Interviewer: The target is a VOC family protein from a Clostridiales bacterium: MLKGLHHIAILASDRAETLAFYEALGFVVTENHVRAERKDEIIFMEQAGVVLELFISAGNPPRVSFPEAYGLRHVAFRVEDASAAREVLIRKGYAPQELRHDTFTGDAMFFVMDPDGLPIEIHE

The starting antibody Fv is: VH: EVKLVESGGGLVKPGGSLKLSCAASGFTFSDYWMSWIRQTPEKRLEWVATINDNGYYTYYPDSVKGRFTISKDNARNTLYLQMSSLRSGDTALYYCTRSKSPHHGMDVWGQGTTVTVSS VL: DVLMTQTPLSLPVSLGDQASISCRSSQSSDDDGYVVFVEWYLQKPGQSPKLLIYKIVRRASGVPDRFSGSGSGTDFTLKISRVEAEDLGVYYCFQTNGTFNTFGSGTKLEIK

Here is the predicted structure of the unmutated complex.
């Protein structure tokens, strides 16, 4: 039935900050569509077969980070070297959480927030 | 010059009501989120209310929810705080603030208006 | 509700010293994916608070690069690499988590 992941849609408040963050993770803008009547913009970014559909729209409610709400908790991306990726994000001015290890596999991983507080997991 | 000026503070008895105003100038008021922040006599800062740019979404801590109402008039560039059922714990200097979004920080603050709740 | 515990309450320094101020979120240690944004404010005597740092690490416009924010999870730090007289006052951390916003209790930076 399902053939794979087509895309992930993310609502974001600020164009420049959002693009810079996902570019720092290695995503590249592939297309964009300004919707003047809706006062938003849709931007597609891609990396390694993953497609992000970014909805840039100001004034929306912030996501709830506490207490946890039902729904998508975080998005996880695979990386070859989590420690090295973490160092790159720090040098680019981000605040990744401490490196830790998956309790089931032992693989290195960490979290970093996107500009609107969406938890992004970077996992070996 | 970006400026926020609060008014409407004063002395009020417990259980009373008061409406604060904040006049904004020097920026496109309708593009900004606005908040009220208060500073107690002990110098603690407390978040009181937030309203989004178009005024549709409002947020309050439990301590004031149901007693305070934040609103904005984008045509008059004015933020309001309607306070009712006032308590001695509401005594504070009330600041008006703006931010680009909930996570971009309050980059402009007014000088504040004093509310004193006393018998 | 999330509480922000700020330490120290008072930080005496000499001009030119490095200063470090901490905030800790009361978030449960069992919450692997819990994230908050933290802001830092300086209130000089007789003035309104002024924004220094937002989103944990981002300096606000006009803030000198001797100010830096860091931290993750539940523990956050503001550092001042070389304290100047204009840096004296009370520092407040502030967390935003989508539905609640909370200030720390303040840290007074003052001359020894």
């Amino acid at each position: 039935m399902l053939k794979g992941l087509h895309h992930i849609a993310i609502l974001a408040s600020d164009r420049a900050e959002t693009l810079a963050f996902y570019e720092a993770l290695g995503f590249v803008v592939t297309e964009n569509h300004v919707r003047a009547e809706r006062k938003d913009e849709i931007i597609f970014m891609e990396q390694a077969g993953v497609v992000l559909e970014l909805f840039i729209s100001a004034g929306n409610p912030p996501r709830v980070s506490f207490p946890e709400a039902y729904g998508l908790r975080h998005v996880a991306f695979r990386v070859e070297d989590a420690s090295a990726a973490r160092e790159v994000l720090i040098r680019k001015g981000y605040a990744p959480q401490e490196l830790r290890h998956d309790t089931f596999t032992g693989d290195a991983m960490f979290f970093v927030m996107d500009p609107d507080g969406l938890p992004i997991e970077i996992h070996e | 010059e970006v400026k926020l000026v609060e008014s409407g503070g004063g002395l009020v008895k417990p259980g009373g009501s008061l409406k604060l105003s904040c006049a904004a100038s020097g920026f496109t008021f309708s593009d900004y989120w606005m908040s009220w922040i208060r500073q107690t006599p002990e110098k603690r800062l407390e978040w009181v209310a937030t309203i989004n740019d178009n005024g549709y979404y409002t947020y309050y801590p439990d301590s004031v929810k149901g007693r305070f109402t934040i609103s904005k008039d984008n045509a008059r560039n004015t933020l309001y705080l309607q306070m009712s059922s006032l308590r001695s714990g509401d005594t504070a200097l009330y600041y008006c603030t703006r931010s680009k979004s909930p996570h971009h920080g309050m980059d402009v603050w007014g000088q504040g208006t004093t509310v004193t709740v006393s018998s | 509700d999330v509480l922000m515990t700020q330490t120290p309450l008072s930080l005496p320094v000499s001009l030119g010293d490095q200063a470090s101020i901490s905030c800790r979120s009361s978030q449960s240690s069992d919450d692997d994916g819990y994230v908050v944004f933290v802001e830092w404010y300086l209130q000089k005597p007789g003035q309104s608070p002024k924004l220094l740092i937002y989103k944990i690490v981002r300096r606000a416009s006009g803030v000198p690069d001797r100010f830096s924010g860091s931290g993750s999870g539940t523990d956050f730090t503001l550092k001042i690499s070389r304290v100047e007289a204009e840096d004296l006052g009370v520092y407040y951390c502030f967390q935003t988590n989508g539905t609640f916003n909370t200030f720390g209790s303040g840290t007074k930076l003052e001359i020894k």

Where do they meet?

Designer: Numbering sequentially along each chain, VH lies against the target's G59–P62 loop and its acidic D14 and E17. VL covers target V64–F66, Y94–Q97 and the largely nonpolar M113–P119 stretch. All structures and binding outcomes here come from a prediction model, not from experiment.

Interviewer: The first mutant combines VH Y57L and VL G98F. Y57 rests on target P61, and G98 grazes target P62 and R63. What happens?

Designer: Predicted affinity falls steeply. L57 still meets P61 and F98 reaches P62, so the contacts offer little explanation. Losing a ring against proline could hurt, as could crowding a glycine site.

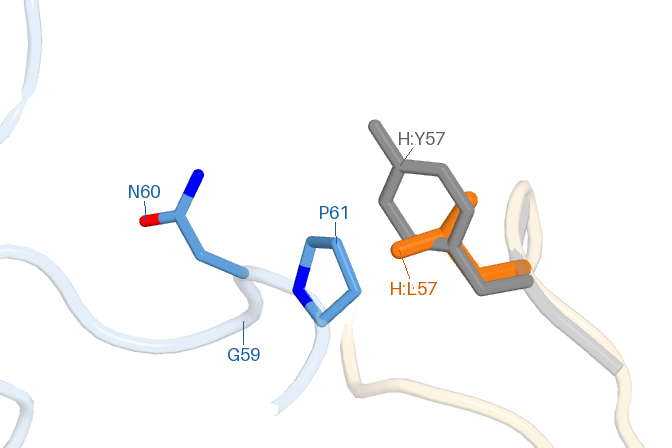
VH Y57L beside target G59, N60 and P61, with the old side chain gray, the new one orange and target residues blue. The close-ups each come from a single predicted structure, whose polar contacts are dashed; some don't hold up in repeat predictions, and the text doesn't count them.

Interviewer: What about VH H103A with VL G98A? H103 lies against target D116, and G98 is at the edge of target P62 and R63.

Designer: The modelled interface deteriorates badly. No reliable pose emerges, so there are no new contacts to interpret, and either mutation could be responsible.

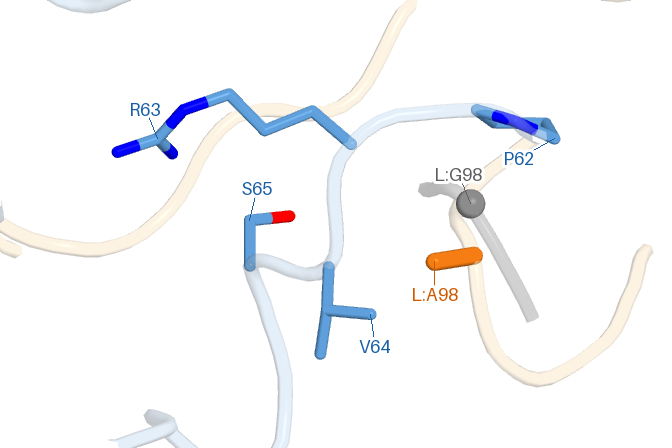
VL G98A near target P62, R63, V64 and S65.

Interviewer: VL D32 only brushes target R73, R100 and F111. How does D32T fare?

Designer: Predicted affinity is essentially unchanged, so the starting Fv remains the working design. Threonine is just as loosely placed, near target R73, F111 and P119. The charge apparently contributes little overall.

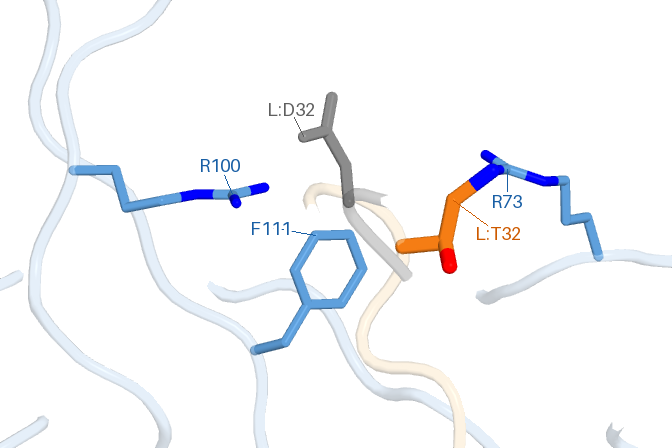
VL D32T near target R73, R100 and F111.

Interviewer: And VH Y59L, where the tyrosine skims target P61 and P62?

Designer: The modelled interface improves, and this becomes the working design. L59 makes no consistent target contact, but neighbouring VH Y57 now reaches target P62. The smaller residue may let that ring settle against the prolines, although VL Y34 loses a backbone hydrogen bond to target Q97.

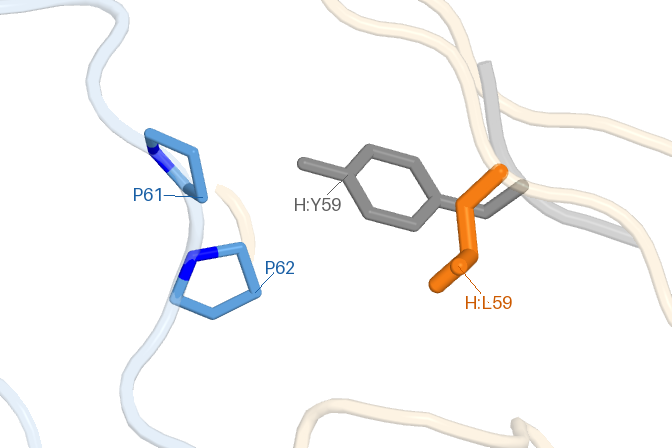
VH Y59L beside target P61 and P62.

Interviewer: In this working design, VL D32 forms a salt bridge with target R73 and sits close to the like-charged target E68. What does D32N do?

Designer: It leaves predicted affinity about level and is not kept. Asparagine still lies against R73. Giving up the salt bridge and relieving the repulsion may roughly cancel.

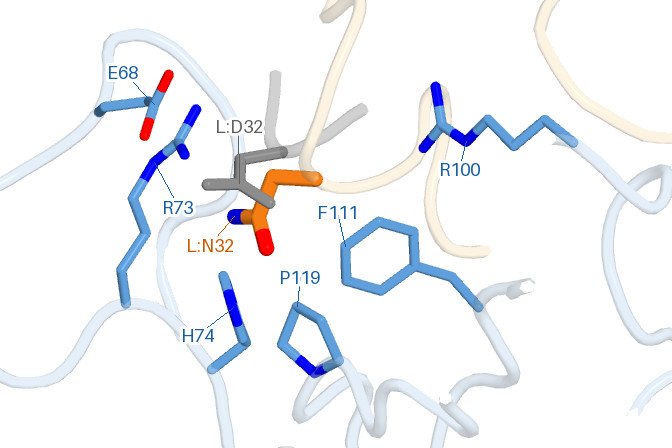
VL D32N among target E68, R73, H74 and R100.

Interviewer: Suppose that same aspartate goes through VL D32G, alongside VH S101H, whose serine hardly reaches target S13.

Designer: Predicted affinity rises, and both mutations join the working design. H101 lies against target S13 and D14. G32 makes only glancing contacts, but the backbones of VL D30 and D31 gain hydrogen bonds to target R100 and R73, respectively. Histidine may fill a gap while glycine lets its loop fit closer; this mutant cannot apportion the credit.

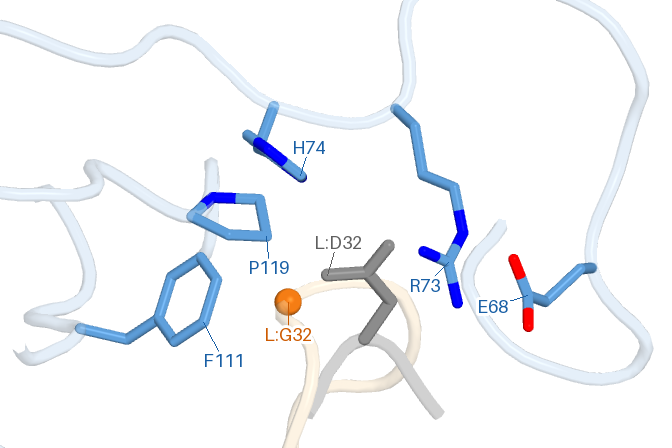
VL D32G near target E68, R73, H74 and F111.

Interviewer: Next is VL F37D with VL G98I. F37 covers target M113, P115 and G117, while G98 still grazes target P62 and R63.

Designer: The pair is predicted to impair binding severely. D37 holds no lasting contact. I98 meets P62, but VH P102 loses that proline, and VH W33 leaves target G59 and N60. A carboxylate probably suits the nonpolar patch poorly, and isoleucine may displace its VH neighbours.

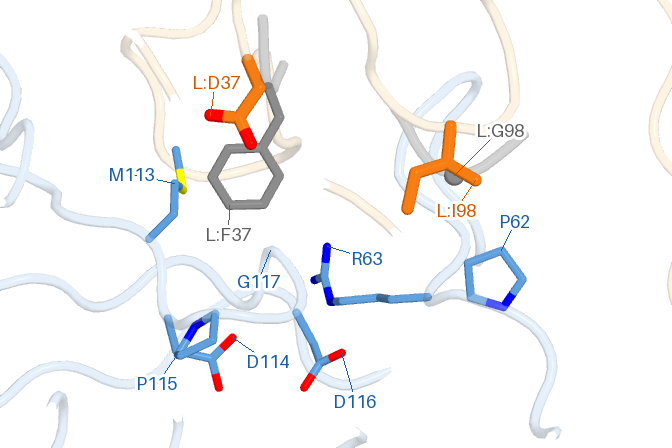
VL F37D and G98I with target P62, R63 and M113 through G117.

Interviewer: What if VL G98D replaces that glycine, together with VL G33E? G33 lightly touches target S65, E68 and R73.

Designer: Predicted affinity is lower. D98 contacts target P62 through V64 and hydrogen-bonds to S65, but VL N97 loses its own bond to S65, and VL D31 its backbone bond to R73. E33 lands against E68, where like charges may repel. The added contacts seem to come at the expense of existing ones.

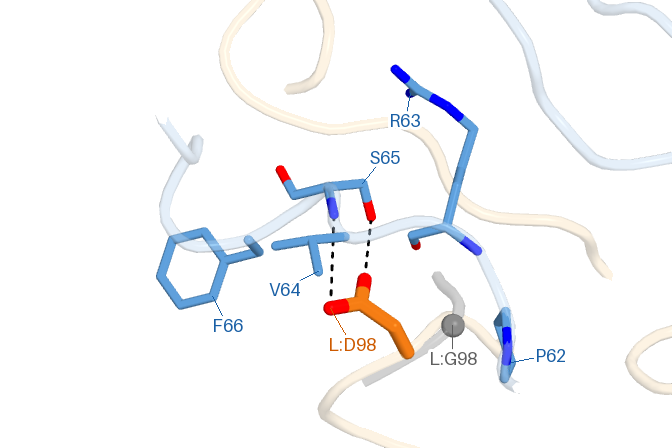
VL G98D beside target P62 through F66.

Interviewer: How about VH P102A with VL Y34W? The proline sits on target P62, and the tyrosine on target S65 and F66.

Designer: Here the modelled interface deteriorates. A102 keeps P62, while W34 contacts F66 and E68 instead of S65 and F66. Alanine may loosen the VH loop, or the larger ring may fit poorly beside the acid; the contacts don't decide it.

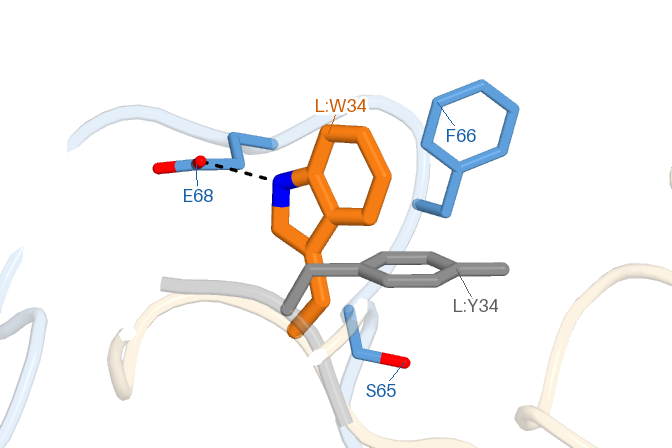
VL Y34W near target S65, F66 and E68.

Interviewer: VL T99 hydrogen-bonds to the backbone of target F66 in the working design. What comes of T99W alone?

Designer: Predicted affinity falls. Tryptophan leans on target V64, but the hydrogen bond is gone. A small hydroxyl group likely serves that backbone better than extra nonpolar bulk.

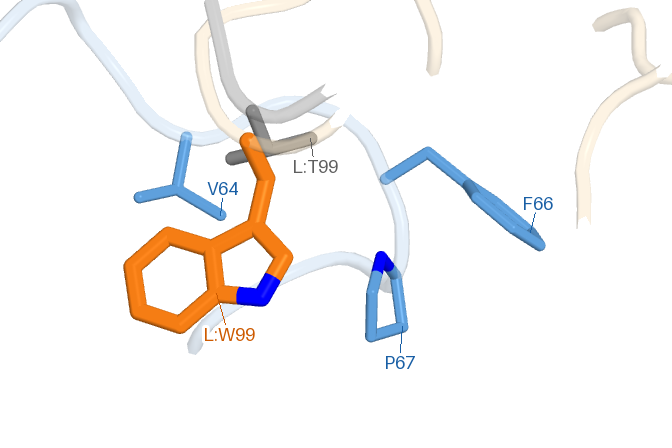
VL T99W beside target V64, F66 and P67.

Interviewer: Consider VH H101I with VL G32D. H101 contacts target S13 and D14, and G32 skims target R73, H74, F111 and P119.

Designer: Predicted affinity is much lower. I101 keeps both contacts and adds target A58. The restored D32 forms a salt bridge with R73, close to target E68 again, while VL D31 loses both its salt bridge and its backbone bond to R73. The aspartates may compete, and isoleucine offers D14 no polar partner.

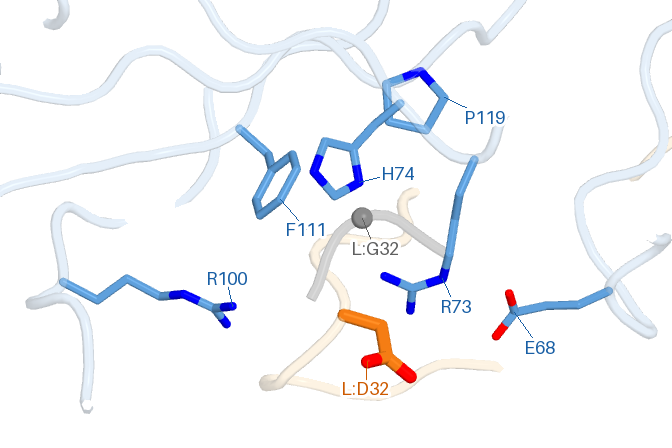
VL G32D among target E68, R73, H74 and R100.

Interviewer: And VH N52D with VL F37L? N52 hydrogen-bonds to the backbone of target G59, and F37 spans target M113, P115 and G117.

Designer: The modelled interface deteriorates sharply. D52 scarcely reaches G59, VH W33 loses that residue too, and L37 retains only M113. Aspartate lacks asparagine's side-chain hydrogen-bond donor, and leucine covers less surface than phenylalanine, so both are plausible causes.

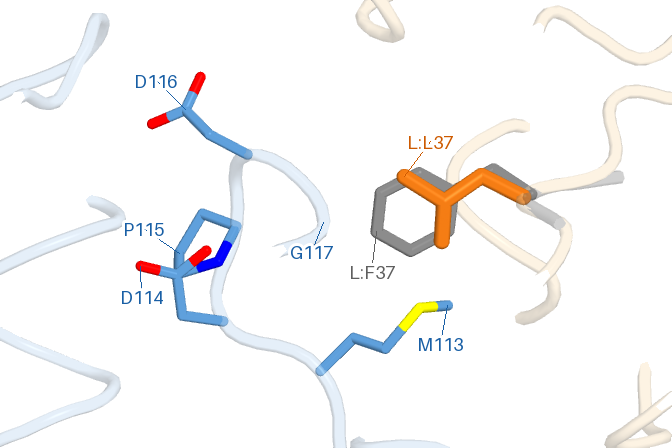
VL F37L beside target M113 through G117.

Interviewer: What happens with VH H101S and VL D31Y? H101 lies on target S13 and D14, and D31 holds target R73 by a salt bridge and a backbone hydrogen bond.

Designer: That combination is predicted to impair binding. Serine barely reaches S13, and tyrosine only brushes target E68 and R73. Each mutation removes contacts, so the cost may be shared.

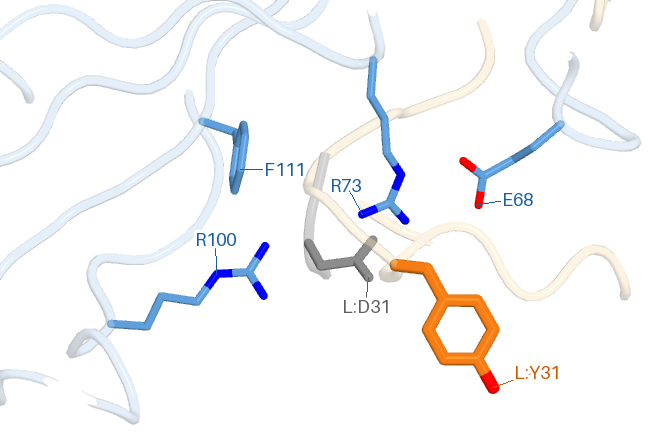
VL D31Y near target E68, R73, R100 and F111.

Interviewer: Take VH H104Y with VL Y34R. H104 touches and hydrogen-bonds to target E17, while Y34 rests on target S65 and F66.

Designer: Predicted affinity is higher, and both enter the working design. R34 keeps F66 and forms a salt bridge with target E68. Y104 lies against E17 without the hydrogen bond, and VL K55 loses its salt bridge there, but VH H101 gains a hydrogen bond to target D14. Pairing E68 with a positive charge is an appealing explanation, though neither mutation is tested alone.

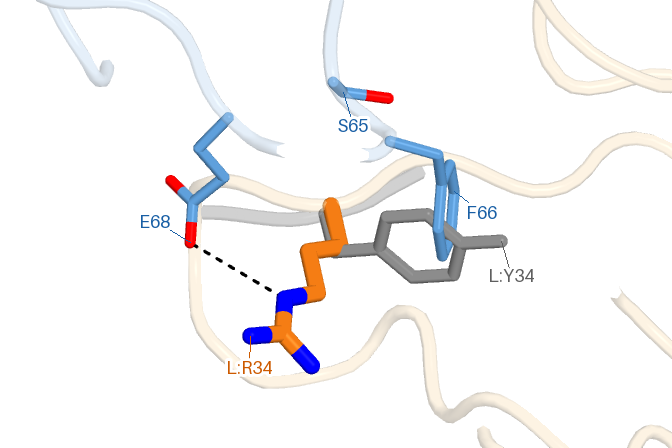
VL Y34R beside target S65, F66 and E68.

Interviewer: Which design comes out best overall?

Designer: That one, carrying VH Y59L, S101H and H104Y with VL D32G and Y34R. Its interface is modelled with confidence, and its predicted affinity is far above the start's.

Its sequence is: VH: EVKLVESGGGLVKPGGSLKLSCAASGFTFSDYWMSWIRQTPEKRLEWVATINDNGYYTLYPDSVKGRFTISKDNARNTLYLQMSSLRSGDTALYYCTRSKHPHYGMDVWGQGTTVTVSS VL: DVLMTQTPLSLPVSLGDQASISCRSSQSSDDGGRVVFVEWYLQKPGQSPKLLIYKIVRRASGVPDRFSGSGSGTDFTLKISRVEAEDLGVYYCFQTNGTFNTFGSGTKLEIK

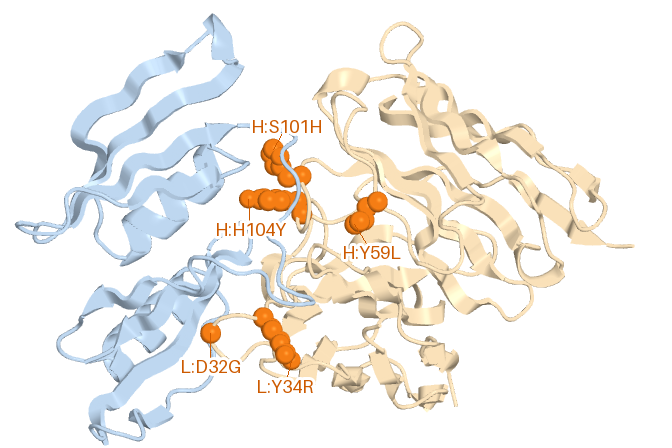
The whole final complex, with the target pale blue, the binder pale orange and side chains that differ from the start as orange spheres.

Interviewer: So what does this target want from a binder?

Designer: Along its G59–P62 loop, the predictions favor rings at VH W33, Y57 and P102, a hydrogen-bond donor at VH N52, and leucine over tyrosine at VH 59. Its M113–P119 patch suits nonpolar VL V35 and aromatic VL F37, and its F66 backbone suits the small, polar VL T99.

Its charged residues are met by complementary partners: VH K100 and H101 at target D14, VL R58 and VH Y104 at target E17, VL R34 at target E68, and VL D31 at target R73, with a flexible glycine next door at VL 32.

The predictions argue against bulk at VL 99, acids at VL 33, VL 37 or VH 52, and replacing VL G98. Every mutant altering that glycine fares worse, but each carries a second mutation. Apart from VH 59 and VL 99, most of these preferences likewise rest on paired mutations or modelled contacts, so they remain inferences.